How does a nanobody grip a surface that is partly oily and partly polar? This site on a PqqD family protein from Arenicella sets hydrophobic helix side chains beside a loop rich in amides and ionizable groups. Burying the first kind is generally favorable, while burying the second costs hydrogen bonds to water.

Target sequence: MDTSKRYQQAPDCLLEDMDGDLLLYNPATATTLQLNGPSAIIWQLLNEQHSVAEIIAALQEAYPDQAAQIETDVLQAVSDFVAQSVIEVVPPEAVTSG

Starting nanobody: QVQLQESGGGLVQAGGSLRLSCAASGNTFGINSLGWYRQAPGKEREFVAAISNYDILFYADSVKGRFTISRDNAKNTVYLQMNSLKPEDTAVYYCASGNGDYWGQGTQVTVSS

Predicted starting complex, target first:
């Protein structure tokens, strides 16, 4: 995976905390994903402002005892989120020709 | 919708400190992070720092070690503590949501030599 890419959340997705269960709903596809705590944190950080590499580094700074697991978890979560159409890649250049 | 209001800007001597505040009001549903951007005259707006809802922190390399971002959830307010200020930190500082949908009006920071 090219970790220099940035991603943004797909439009109108909703993350709900239902008594400790985190549910991500995408209204465009009418699908629901259950997220664990780490996946919800990663989902929140995929907001087009930071590359995957920057997210990994920030999480490793915040949770140094889990640094190796964090990289693996972020890469897996991004892959899963793309496969479920809940995030979109942000083009490296502005898509001005749209 | 969300309103972001910056405060705390001003004129300060090089080496000095300022603390900026960004108060968020309105419906903050879907806002996952808040951050600070700055724009100096004739330059493009650049990222400064951000804090996520889980207190994950991001800093531009140019401010790392000098600036600290923090949040007070009870006040819906994000702070930027700016220490060891340099003339090149002179800019209008904007508070913005991480997704770029909401921006404050900006607050001027001027660092004199």

Every structure and outcome here is computed, with predicted complexes judged at their interface and nothing measured. Numbering runs sequentially along each chain, not by an antibody scheme. Each mutant is compared with its parent, the best design so far.

## Position 32 and two CDR2 swaps

What does N32L/S52N/L57I do? The binder's Asn32, in CDR1, rests against target Gln44, while its Ser52 and Leu57 graze target Leu45 and Ala58, respectively.

The mutant is expected to reduce affinity and is dropped. It cannot be placed reliably on the target, so contacts cannot tell us which swap is responsible.

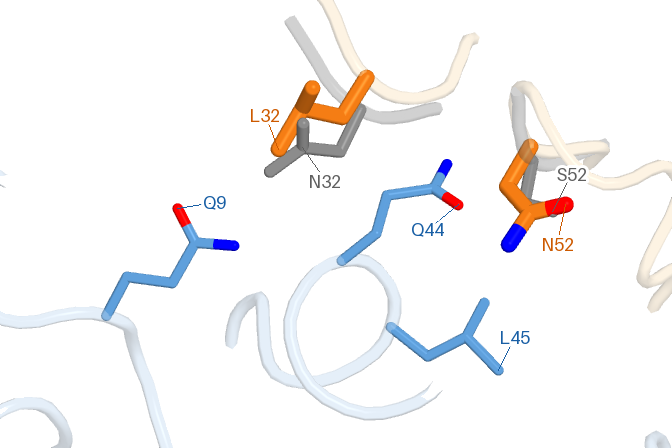
N32L and S52N overlaid on the parent's pose, with old side chains gray, new ones orange, and target Gln9, Gln44 and Leu45 blue. Only one of the repeated predictions is pictured each time, with dashes for its possible hydrogen bonds; the discussion ignores those that don't recur across predictions.

## A glycine in CDR3

The binder's Gly98 hydrogen-bonds to target Gln49 through its backbone. Does adding a side chain with G98D matter?

It is expected to reduce affinity, so glycine stays. No dependable complex emerges; perhaps aspartate crowds the backbone's approach or restricts the loop's shape.

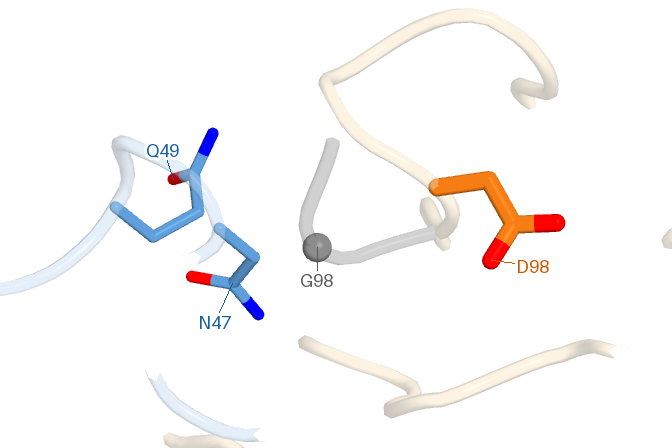
G98D overlaid on the parent's pose near target Asn47 and Gln49.

## Three asparagines

What about N32D/N53H/N99T, one swap in each CDR? Binder Asn32 meets target Gln44, binder Asn53 has no lasting partner, and binder Asn99 brushes target Glu48 and Gln49.

We keep the parent, as these swaps are expected to reduce affinity. The binding geometry is uncertain, which leaves the cause open.

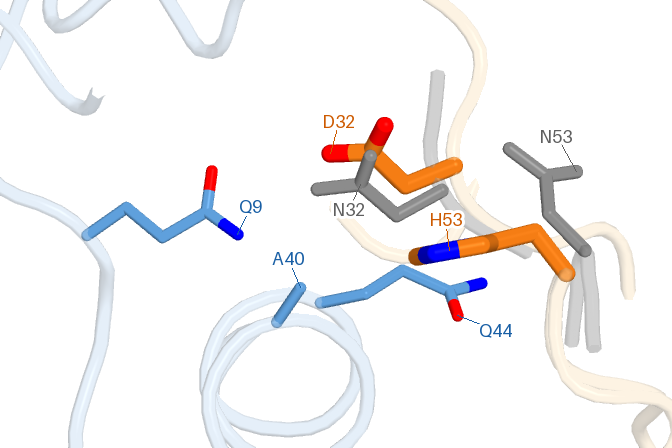
N32D and N53H overlaid on the parent's pose near target Gln9, Ala40 and Gln44.

## Smaller side chains

The binder's Ile56 lies against target Leu45, Ala58, Leu59 and Tyr63, and its Phe58 against target Leu45, His50, Ile55 and Ala58. Its Ser33 skims target Asn47. How does S33A/I56T/F58I fare?

The combination is expected to reduce affinity and is set aside. No clear pose results, though smaller or more polar CDR2 side chains plausibly cover the hydrophobic patch less well.

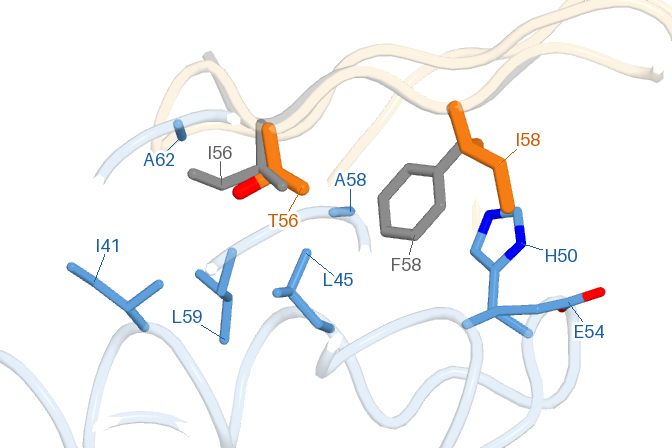
I56T and F58I overlaid on the parent's pose near target Leu45, His50, Ala58 and Leu59.

## An acid, a base and a serine

What happens with F29S/A50D/G100R? The binder's Phe29 has no regular contact, and its Ala50 and Gly100 only just reach target His50 and Gln49, respectively.

This mutant is expected to enhance affinity and becomes the parent. Binder Asp50 hydrogen-bonds to target His50, and binder Arg100 lies along target Glu48 in a salt bridge, while Ser29 stays unengaged. The binder's Phe47 also picks up target Gln49, and its Phe58 target Glu54. The new polar pairs probably help, but neither is tested alone.

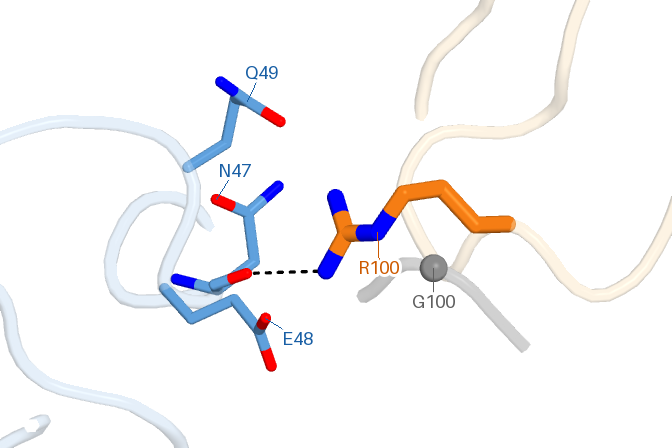
G100R beside target Asn47, Glu48 and Gln49.

## Changing lengths in CDR1 and CDR2

Where does G30R/D50E/Y54A take us? The binder's Gly30 has no steady partner, its Asp50 bonds to target His50, and its Tyr54 leans on target Ile41.

The swaps are expected to enhance affinity greatly, and all are carried forward. Binder Arg30 forms a salt bridge with target Glu16. Binder Glu50, a methylene longer than aspartate, rests on target His50 and hydrogen-bonds to both it and Asn47, while binder Ala54 still meets Ile41.

Elsewhere, hydrogen bonds appear from binder Asn32 to target Gln44 and from the binder's Gly98 backbone to target Asn47, though binder Phe58 leaves target Glu54. Longer reach to polar partners may explain the shared gain.

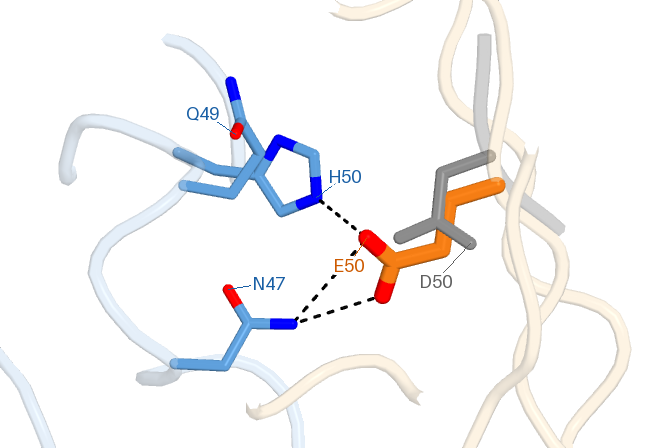
D50E beside target Asn47, Gln49 and His50.

## Alanine at 50

What if E50A alone trims away the binder carboxylate that bonds to target Asn47 and His50?

That is expected to reduce affinity sharply, and glutamate stays. The mutant has no reliable pose, suggesting that this side chain anchors the nanobody to the target's loop.

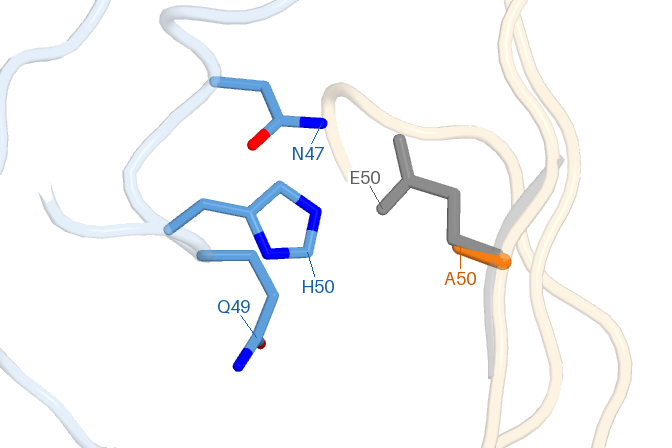
E50A overlaid on the parent's pose near target Asn47, Gln49 and His50.

## Moving a positive charge

The parent's Arg100 pairs with target Glu48 and bonds to the backbone of target Asn47, a residue that binder Asn99 grazes. Binder Ile56 occupies the hydrophobic patch. What follows from I56R/N99A/R100Q?

A large reduction in affinity is expected, so the parent stands. Without a trustworthy complex, we can only infer that a charge among hydrocarbons and a missing salt bridge may both cost something.

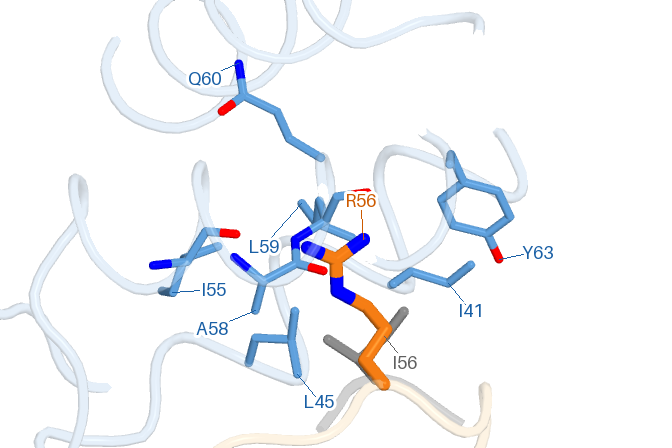
I56R overlaid on the parent's pose near target Leu45, Ala58, Leu59 and Tyr63.

## Around the target's Asn47

How does S33D/E50P/N99G play out? The binder's Ser33 and Asn99 lightly touch target Asn47, while its Glu50 bonds to target Asn47 and His50.

Expected to reduce affinity steeply, this mutant is discarded. Its placement is unresolved, but proline cannot reproduce glutamate's hydrogen bonds and may distort the backbone.

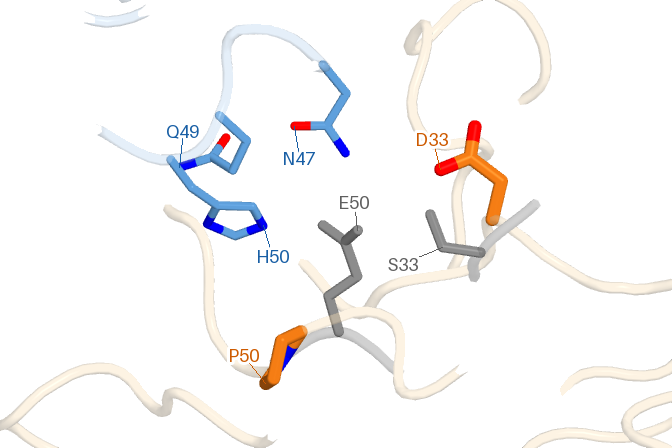
E50P and S33D overlaid on the parent's pose near target Asn47, Gln49 and His50.

## A more hydrophobic face

E50L/I56V/R100W replaces the binder's charged partners for target Asn47, Glu48 and His50, and shortens its residue on the Leu45 patch. What does the trade bring?

It is expected to reduce affinity substantially and is not kept. No convincing pose is found; presumably the target's polar loop loses partners that hydrophobic bulk cannot replace.

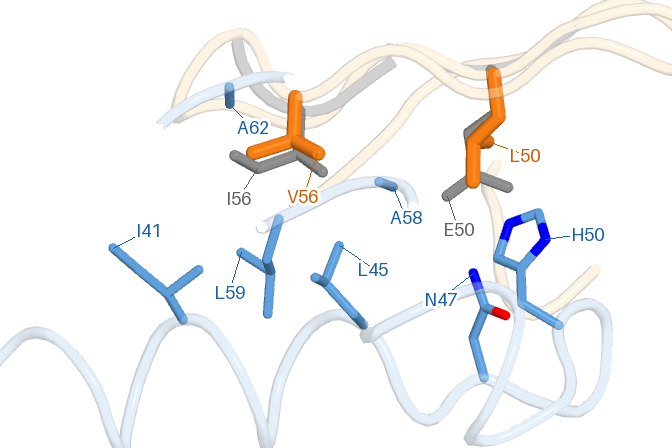
I56V and E50L overlaid on the parent's pose near target Leu45, Asn47, His50 and Leu59.

## Like for like

The binder's Ile56 and Phe58 share the hydrophobic patch, and its Arg100 holds target Asn47 and Glu48. What comes of I56F/F58L/R100K, which preserves each broad chemical class?

The parent stays, because these swaps are expected to reduce affinity greatly. Binder Phe56 adds target Ile41 and Ala62, but binder Leu58 misses target Ile55, and binder Lys100 bonds to target Gln49 instead. The pose shifts, and the binder's Asn32, Tyr37 and Gly98 lose their hydrogen bonds. Wider contact at one position apparently cannot offset the disruption elsewhere.

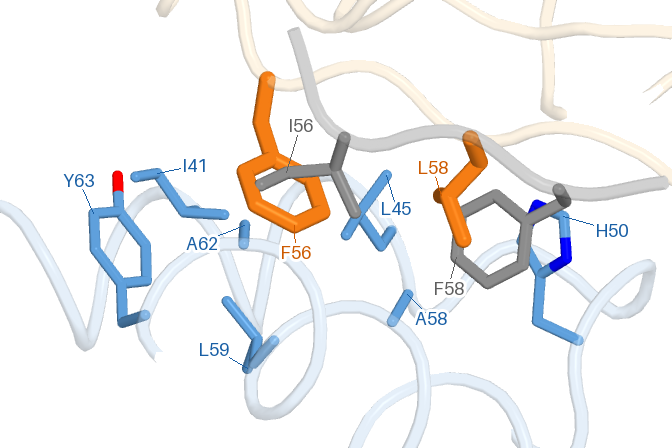
I56F and F58L among target Ile41, Leu45, His50, Ala58, Ala62 and Tyr63.

## Threonine at 30

Binder Arg30 reaches from CDR1 to pair with target Glu16. Does R30T make a difference?

The swap is expected to reduce affinity, so arginine remains. Threonine finds no lasting contact, probably because it is short and uncharged. The penalty is milder than for removing binder Glu50, suggesting a supporting role.

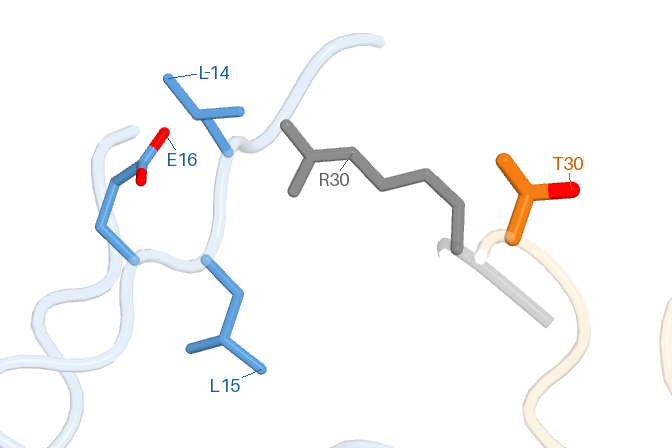
R30T beside target Leu14, Leu15 and Glu16.

## An isomer at 56

How much can moving a methyl branch matter? I56L does just that to the binder residue touching target Leu45, Ala58, Leu59 and Tyr63.

It is expected to reduce affinity sharply, and isoleucine is retained. Leucine keeps target Ala58 and Leu59 but loses Leu45 and Tyr63, and binder Glu50 no longer bonds to target Asn47. With hydrophobicity nearly unchanged, shape is the likely explanation.

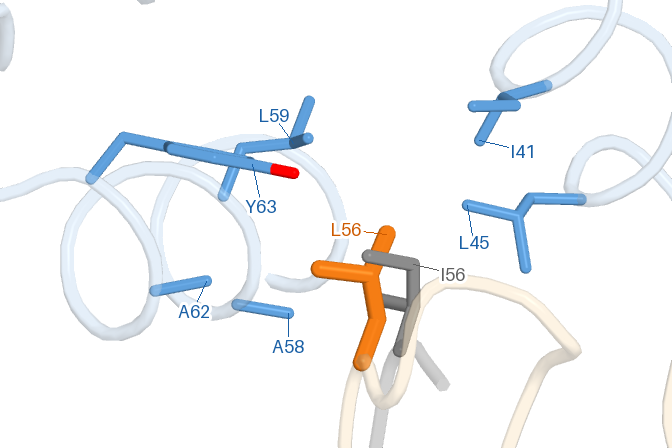
I56L among target Leu45, Ala58, Leu59 and Tyr63.

## A ring at 32

Binder Asn32 sits against target Gln44 and hydrogen-bonds to it. What should we expect from N32Y?

This swap is expected to enhance affinity, giving a new parent. Tyrosine gives up the hydrogen bond but lies against target Trp43 as well as Gln44, and binder Arg30 gains contact with target Leu14. The ring's broad surface seems to be worth more than the bond it replaces.

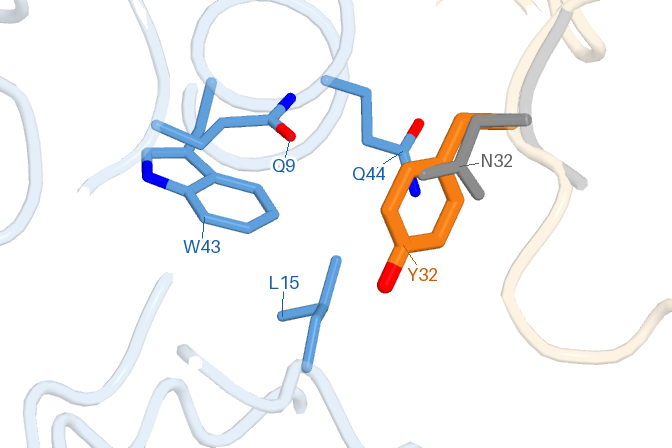
N32Y beside target Gln9, Leu15, Trp43 and Gln44.

## Bulk beside the loop

What does S33Y/E50L/N99L do? The binder's Ser33 and Asn99 skim target Asn47, and its Glu50 bonds to that residue and target His50.

Affinity is expected to be much reduced, and the parent is unchanged. The complex is too uncertain to read, although the result fits the earlier loss of Glu50 alone.

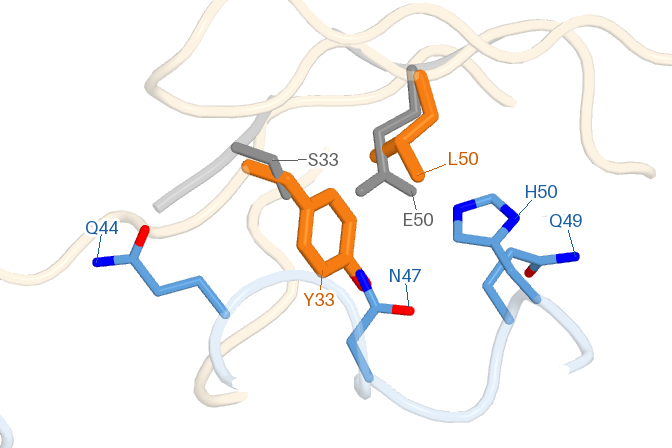
E50L and S33Y overlaid on the parent's pose near target Gln44, Asn47 and His50.

## Redistributing tyrosines

The binder's Tyr32 covers target Trp43 and Gln44, its Phe58 lies by target Leu45 and Ile55, and its Arg100 pairs with target Glu48. How does Y32E/F58Y/R100Y compare?

It is expected to reduce affinity heavily and goes no further. No pose is dependable. The lost ring, the added hydroxyl in a hydrophobic spot and the lost positive charge could each contribute.

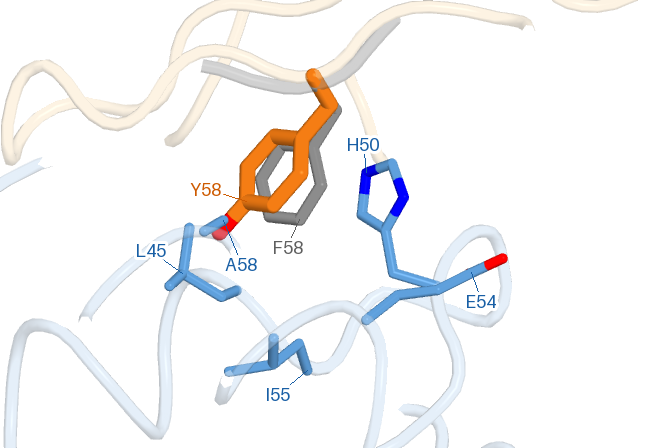
F58Y overlaid on the parent's pose near target Leu45, His50, Glu54, Ile55 and Ala58.

## Glutamine at 32

What if Y32Q puts a flexible amide where the binder's ring meets target Trp43 and Gln44?

Tyrosine stays, since the swap is expected to reduce affinity. Glutamine touches target Leu15, Ala40, Ile41 and Gln44, with a backbone hydrogen bond to Gln44. Yet it leaves Trp43, and binder Arg30 leaves target Leu14. A longer list of neighbors seems a poor substitute for aromatic contact.

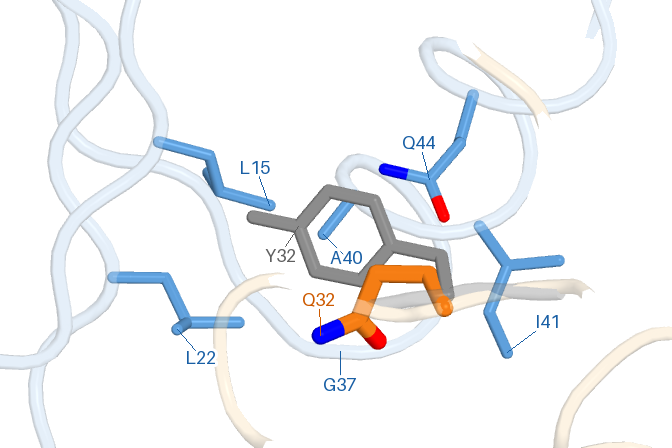
Y32Q, with the parent overlaid on the new pose, near target Leu15, Ala40, Ile41 and Gln44.

## Reversing a charge

Binder Glu50 bonds to target Asn47 and His50, while the binder's Ser52 and Asn99 brush target Leu45 and Asn47, respectively. What is the effect of E50R/S52V/N99S?

The mutant is expected to reduce affinity greatly and is rejected. Its geometry is unreliable, but arginine donates hydrogen bonds where glutamate accepts them, and its length may not fit.

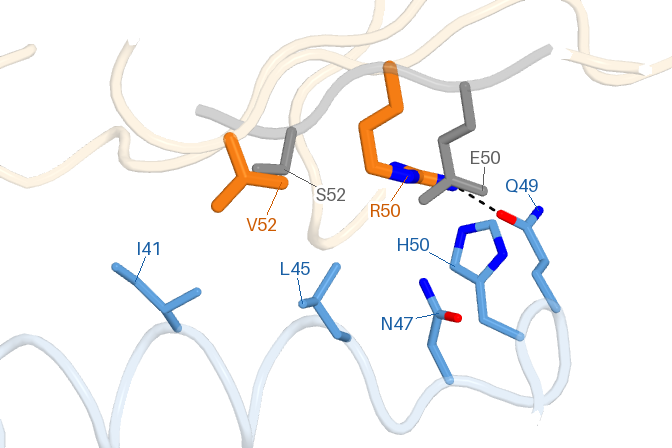
E50R and S52V near target Leu45, Asn47, Gln49 and His50.

## Amides and a phenol

What about Y32Q/I56Y/F58Q? The binder's Tyr32 meets target Trp43 and Gln44, and its Ile56 and Phe58 gather around target Leu45 and Ala58.

Together the swaps are expected to reduce affinity severely, and the parent holds. No credible pose emerges. Y32Q alone costs less, so the CDR2 swaps probably add to the loss by bringing polar groups and different shapes to the hydrophobic patch.

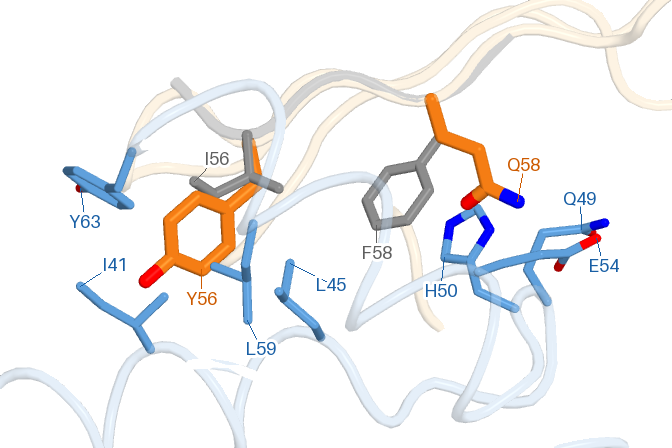
I56Y and F58Q overlaid on the parent's pose near target Leu45, His50, Leu59 and Tyr63.

## What the target wants

The best design carries F29S/G30R/N32Y/A50E/Y54A/G100R, which together are expected to enhance affinity greatly over the start.

Its sequence: QVQLQESGGGLVQAGGSLRLSCAASGNTSRIYSLGWYRQAPGKEREFVAEISNADILFYADSVKGRFTISRDNAKNTVYLQMNSLKPEDTAVYYCASGNRDYWGQGTQVTVSS

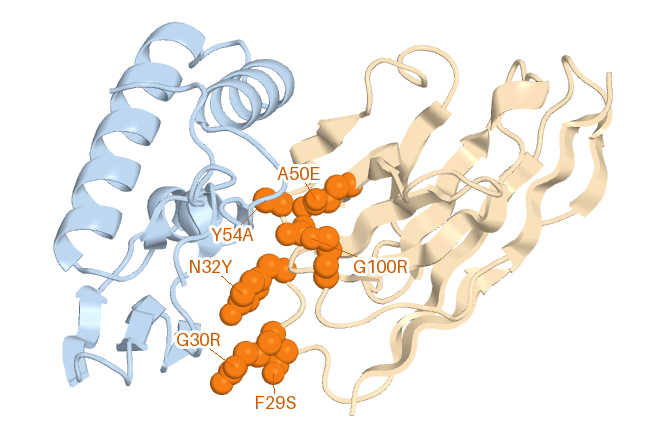
The final complex, with the target pale blue, the binder pale orange, and side chains that differ from the start as orange spheres.

On the target's helices, the predictions favor closely fitting hydrophobic side chains: binder Ile56 and Phe58 around target Leu45 and Ala58, and binder Tyr32 against target Trp43 and Gln44. A small alanine at binder position 54 is enough to meet target Ile41.

At the target's loop, they favor polar partners. Binder Glu50 bonds to target Asn47 and His50, and binder Arg100 engages target Glu48 and the Asn47 backbone, supported by the binder's Gly98 backbone and framework Tyr37 and Phe47. Arginine is also favored at binder position 30, although its contact in the final model is target Leu14 rather than Glu16.

The predictions argue against removing the binder's acid at 50, reshaping Ile56 even subtly, or putting aspartate at 98. They also favor keeping its Phe58 and Arg100, with less certainty, because those positions change only alongside other swaps.